# Nanobody replacements against an HNH domain-containing protein

The target, an HNH domain-containing protein or one domain of it: MDQEGLLFPKSGTKKKRKKHMKSILSGDQPGICYLCGSRQRIEDHHIFFGTGSRTKSEEYGMKAHLCADCHREGPEAVHRYREADLYLKRTAQRQFEKNHTRQQFREIFGKSYLE

The starting nanobody (VHH): QVQLQESGGGLVQPGSSLRLSCAASGFHFYVYDMHWVRQAPGKGPEWVSIILPIGETANYATSVKGRFSISRDNPSKTLYLQMNSLRPEDSAVYYCARDKDIGRDPRASLDAVAYRGQGTQVTVSS

This is the structural model for those sequences.
Amino acid sequence: MDQEGLLFPKSGTKKKRKKHMKSILSGDQPGICYLCGSRQRIEDHHIFFGTGSRTKSEEYGMKAHLCADCHREGPEAVHRYREADLYLKRTAQRQFEKNHTRQQFREIFGKSYLE
Amino acid sequence: QVQLQESGGGLVQPGSSLRLSCAASGFHFYVYDMHWVRQAPGKGPEWVSIILPIGETANYATSVKGRFSISRDNPSKTLYLQMNSLRPEDSAVYYCARDKDIGRDPRASLDAVAYRGQGTQVTVSS
């Protein structure tokens, strides 16, 4: 039942319908791990975490598709290995800065990964 | 421990093709730009090619552009160089090399190289 039907669920309302933005990462595709190219067990990875940044990350497409090994389980996973995490953050920042300033990036995401 | 092991070199005639391989271990292969570098006897090293982590962007030295093709297979941690239309001046030891940095602007330069393997010999002779 949508908001315009006979039922009036309290809104969790469509005040702001979440937009499903494409990833800011060029070449990121559903079903394919962005880091290793695997097509197995693909998960959504949020590149930036932290209080206050989740909504902005979704707005700017700060996400990637990663296989379970690259995401969390393998010895080179972004949740375990700083270099993979840093690579994704730097790559996303460079794309963001094509249309925004570094100061805007710091204000939204907390710090710069390029300096 | 960063390890790079090149293979696939040999003695061939001008106009021939060869495909070089480089097996990588000891580092997170798919977050680094990778390079091919070559060195002929009595010469300084020469930068040949670079490929970015996801393999979508590559660049080449002018002397090999149009004849050589760099590629990588991240799941197997392997870098490749397909060399077509080989000439005597392509004779050299070819080295697979890892970039110094992660996620910065790529540089088509020896200055960007940190580690290399022991090399594989390519000899092009009549």

The site combines target helix residues, including E83, A84, Y87, R90 and R94, with loop residues such as Y34, L35 and E76. The binder's CDR1 lies across both parts, CDR2 meets target Y34 and Y87, and CDR3 reaches target R90 and R94. Numbering runs sequentially along each chain and follows no antibody scheme. All structures and outcomes here are computed, with each variant judged at its predicted interface.

## G103E

Q: What happens when binder G103, in CDR3, becomes glutamate?

A: The variant ranks worse, and the starting design stays. The glycine's backbone hydrogen-bonds to target R94, whereas the variant cannot be placed reliably on the target. A side chain may crowd this spot or disfavor the loop's shape.

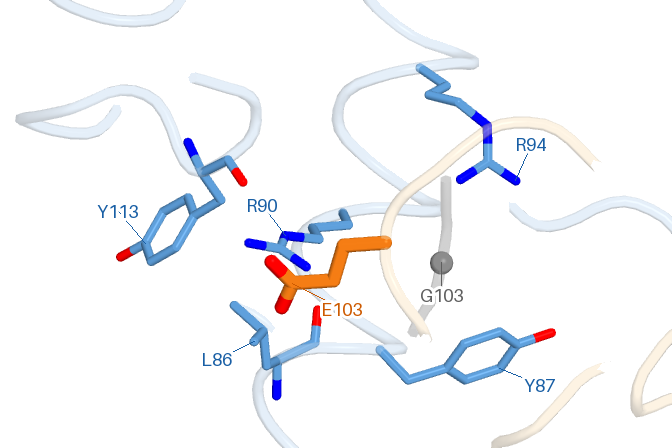
G103E laid onto the earlier design's pose, with the old side chain gray, the new one orange, and target residues including R90 and R94 blue. Throughout, dashed lines are the polar contacts of just the one model drawn; only those that persist from model to model count as bonds in the text.

## I102V

Q: How does shortening binder I102 to valine, in CDR3, fare?

A: It comes out ahead in the prediction and becomes the best design so far. Valine keeps the backbone hydrogen bond to target R90 and the contact with Y87, but trades E83 for L86, plausibly a better partner for a nonpolar side chain. Binder D101 also gains a salt bridge with target R90.

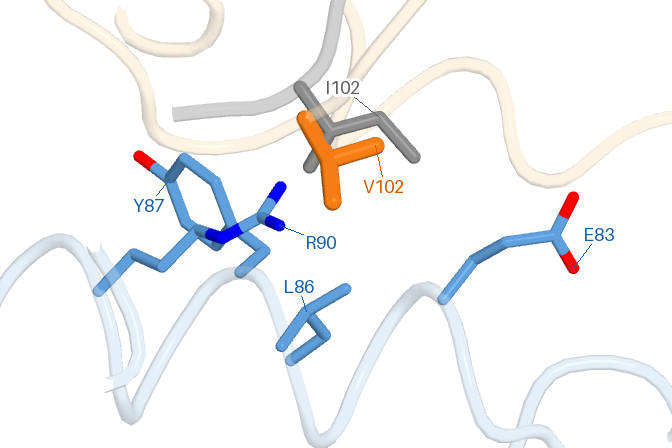
I102V beside target E83, L86, Y87 and R90.

## Y30A

Q: What does cutting binder Y30, in CDR1, back to alanine do?

A: The ranking is about the same, and the replacement is not kept. Tyrosine rests against target L35, C36 and C70, while alanine only grazes L35. The ring's contacts therefore seem to bring little net benefit.

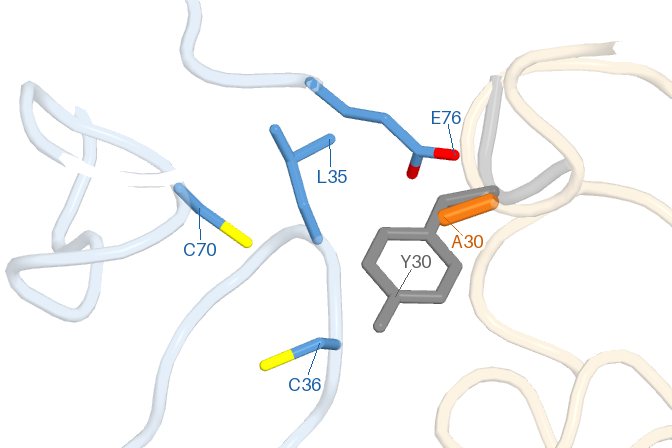
Y30A with target L35, C36 and C70.

## Y32F+G103V

Q: Suppose the binder takes Y32F in CDR1 and G103V in CDR3. What follows?

A: The pair is far inferior by the score and is dropped. Before, binder Y32 hydrogen-bonds to target E83, and the G103 backbone to target R94; afterward, no dependable pose emerges. Phenylalanine lacks the hydroxyl and valine restricts the backbone, so either could be responsible.

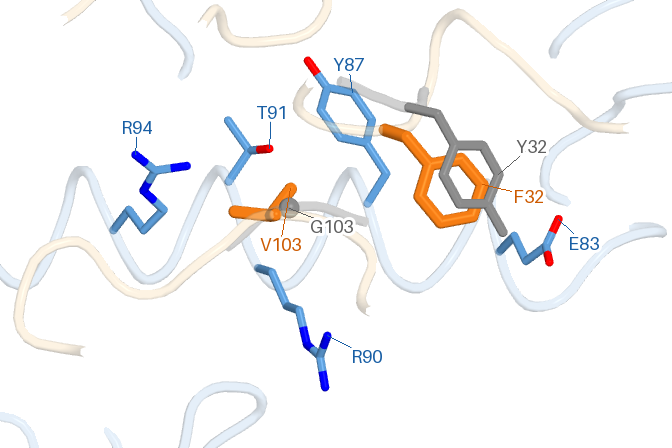
Y32F+G103V near target E83, R90 and R94.

## V102F+D105Y

Q: What comes of putting aromatic rings at binder positions 102 and 105 in CDR3?

A: The variant finishes roughly level in silico, so neither is kept. Phenylalanine adds target E83 to valine's contacts. Tyrosine exchanges aspartate's salt bridge with target R94 for packing against R94 and L114 and a hydrogen bond to E97, while the backbone of binder R104 gains a hydrogen bond to target R94. These gains may merely offset the lost charge pair.

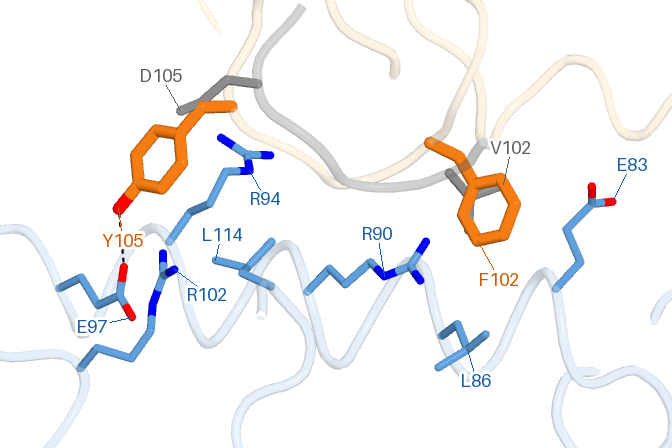
V102F+D105Y among target E83, L86, R94, E97 and L114.

## R104L

Q: How does leucine compare with arginine at binder position 104, in CDR3?

A: They rank about equally, and arginine stays. It sits near the like-charged target R90 but also forms a salt bridge with target E115. Leucine simply leans on R90, so removing both a repulsion and an attraction probably evens out.

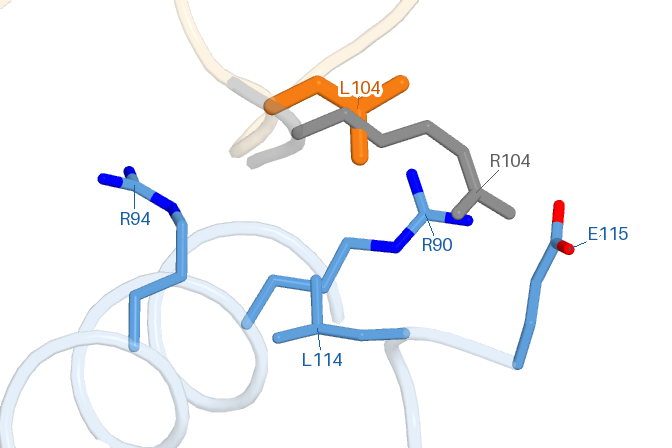
R104L with target R90 and E115.

## I54R

Q: In the binder's CDR2, what if I54 becomes arginine?

A: This variant is predicted to bind better and is carried forward. Isoleucine only brushes target Y34 and Y87, whereas arginine lies against Y34 and hydrogen-bonds to its backbone. A long side chain tipped with hydrogen-bond donors appears to suit this target loop.

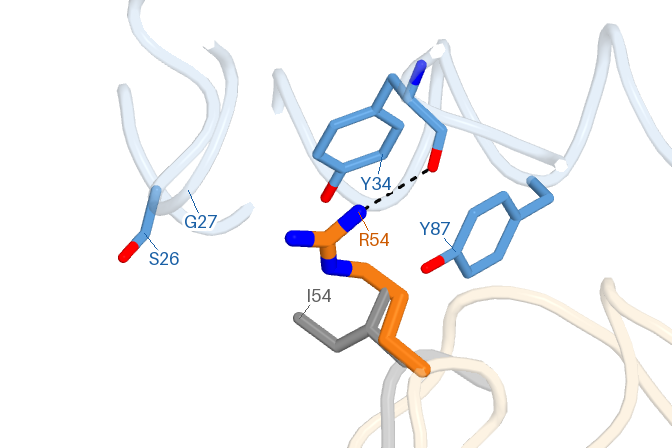
I54R beside target S26, G27, Y34 and Y87.

## Y32K

Q: What is the effect of lysine in place of binder Y32, in CDR1?

A: It underperforms in silico, so tyrosine remains. Packing against target E83 gives way to a salt bridge with it, and binder V102 now touches E83 too. These contacts do not explain the decline, though stripping water from charged groups can cost more than pairing them returns.

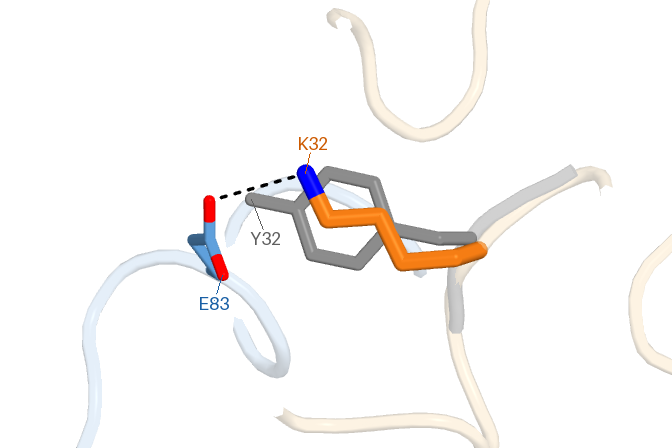
Y32K next to target E83.

## Y30G+D105E

Q: Where does a binder with Y30G in CDR1 and D105E in CDR3 land?

A: It is superior by the score, and both replacements join the best design so far. Glycine gives up tyrosine's contacts with target L35 and C70 and makes no lasting ones itself. Glutamate preserves the salt bridge with target R94, and binder R54 gains a hydrogen bond to the backbone of target S26. A freer CDR1 or a longer acidic side chain could help, but neither is tested alone.

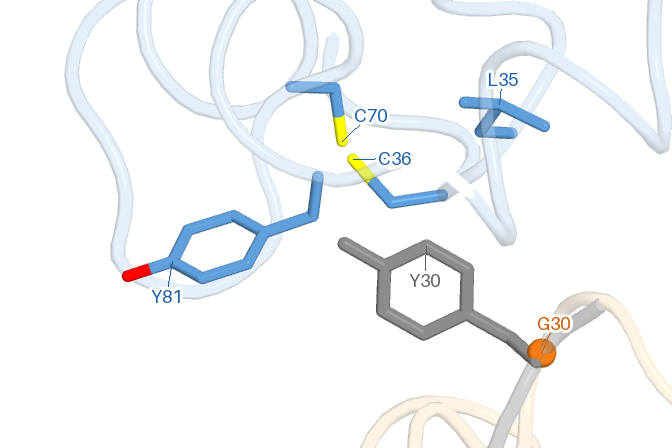
Y30G with target L35, C36, C70 and Y81.

## R54Q

Q: How does glutamine do in place of binder R54, in CDR2?

A: It comes out behind in the prediction and is set aside. Glutamine still touches target Y34, but arginine's hydrogen bonds to the backbone of target S26, G27 and Y34 disappear. Although polar, it may lack the necessary reach or charge.

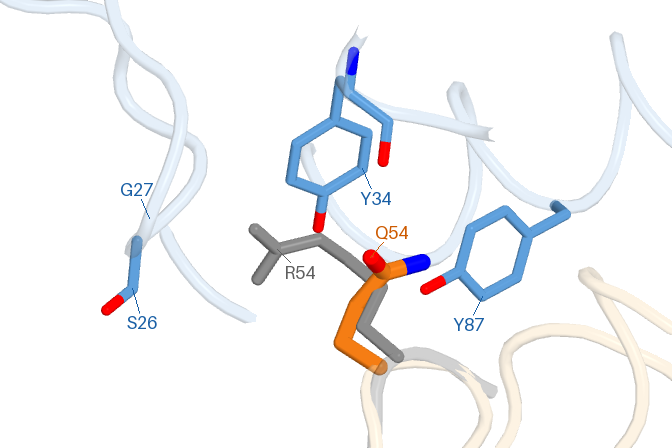
R54Q near target S26, G27 and Y34.

## V31I

Q: What does lengthening binder V31 to isoleucine, in CDR1, bring?

A: The variant outperforms the best design so far in silico and takes its place. Both residues nestle against target E83, A84 and Y87. Meanwhile, binder Y32 loses its hydrogen bond and packing with target E83, and binder R54 its bond to target S26. The contacts alone do not account for the gain; perhaps the extra carbon fits the helix surface more snugly.

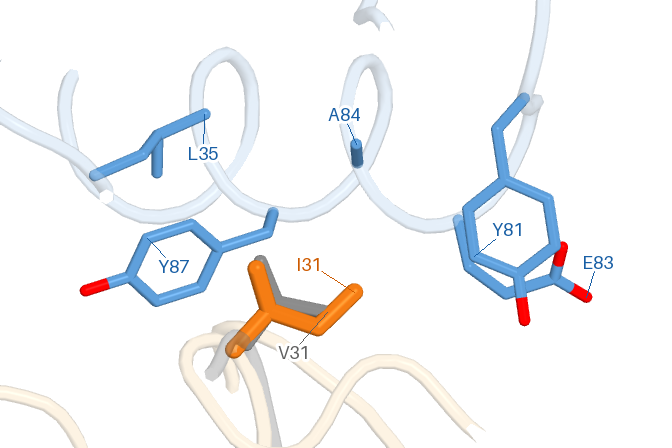
V31I with target E83, A84 and Y87.

## R54M

Q: What happens with methionine at binder position 54, in CDR2?

A: It is predicted to bind worse, and arginine is retained. Methionine keeps the contact with target Y34 but not the hydrogen bonds to the G27 and Y34 backbone, and binder H28 parts from target Y81. Length and flexibility without a donor seem insufficient.

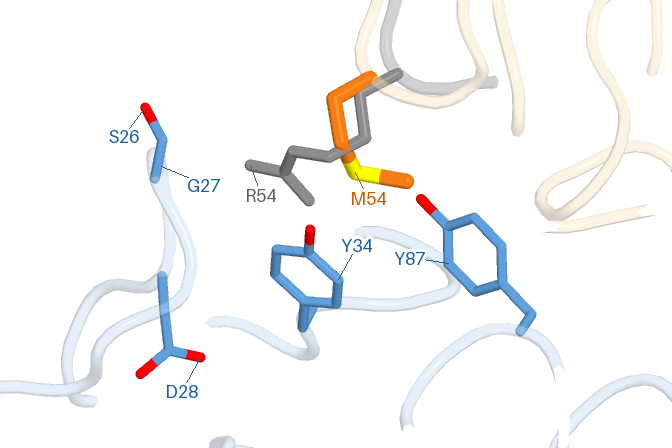
R54M beside target G27, D28 and Y34.

## F27E+R54V

Q: How does the binder respond to F27E in CDR1 together with R54V in CDR2?

A: It ranks far worse, and neither is adopted. Binder position 27 only skims target E76 either way. Valine touches target Y34 but loses the bonds to the loop backbone, while the backbone of binder H28 gains a hydrogen bond to target E76. Losing arginine probably hurts, and glutamate may unsettle CDR1, but their shares cannot be separated.

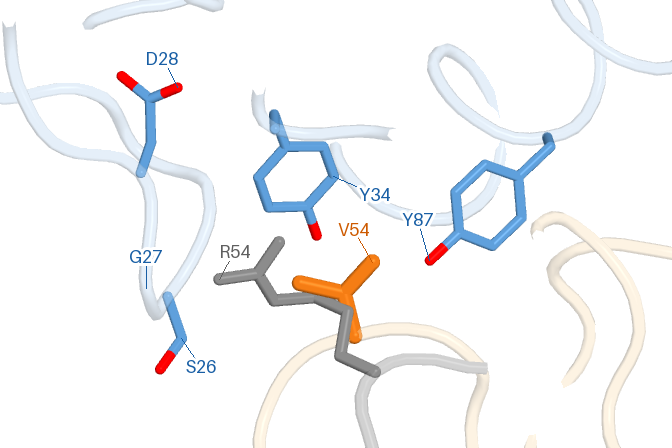
R54V near target S26, G27 and Y34.

## R54L

Q: And leucine for binder R54 in CDR2, with nothing else changed?

A: This is inferior by the score, so arginine stays. Leucine meets target Y34, but its side chain cannot hydrogen-bond to the G27 and Y34 backbone. Binder H28 gains a backbone hydrogen bond to target E76, and binder E105 settles against target R94, apparently without making up the loss.

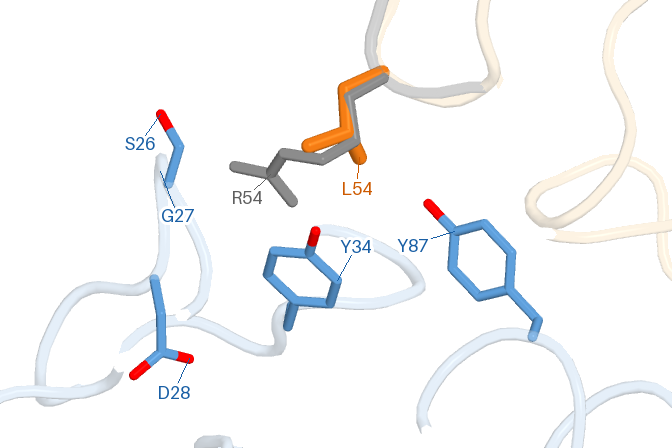
R54L with target G27, Y34 and Y87.

## P53L

Q: What results when binder P53, in CDR2, becomes leucine?

A: The variant falls far behind in the prediction and is discarded. Both residues contact target Y87, and binder Y32 even regains its hydrogen bond to target E83, so the contacts leave the drop unexplained. Proline's rigid ring may hold CDR2 in a useful shape.

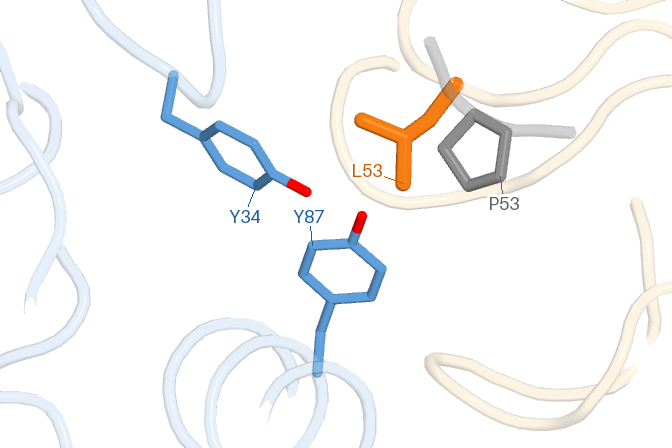
P53L beside target Y34 and Y87.

## The resulting design and what the target wants

The best design overall carries Y30G+V31I+I54R+I102V+D105E. It ranks far better than the start, and its interface is predicted with confidence.

Its sequence: QVQLQESGGGLVQPGSSLRLSCAASGFHFGIYDMHWVRQAPGKGPEWVSIILPRGETANYATSVKGRFSISRDNPSKTLYLQMNSLRPEDSAVYYCARDKDVGREPRASLDAVAYRGQGTQVTVSS

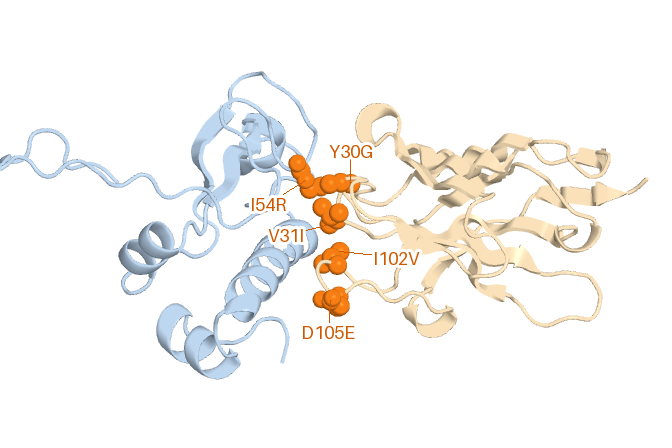
The whole final complex, with the target pale blue, the binder pale orange and side chains that differ from the start as orange spheres.

Against the target's helical surface from E83 to Y87, the predictions favor branched nonpolar side chains of suitable size: isoleucine at binder position 31 and valine at 102. Binder H28 covers target E76 and Y81 nearby. In CDR2 they favor proline at 53, against target Y87, and arginine at 54, donating hydrogen bonds to the backbone of target G27 and Y34.

For the basic target residues R90 and R94, the favored design offers acidic side chains at binder positions 101 and 105, plus backbone hydrogen bonds from V102 and G103. Binder position 30 needs no large side chain, and 104 accepts leucine about as well as arginine.

The predictions argue against leucine at binder position 53, glutamine or nonpolar residues at 54, and lysine at 32, despite its salt bridge. They also favor keeping glycine at 103, since neither variant that replaces it yields a reliable pose.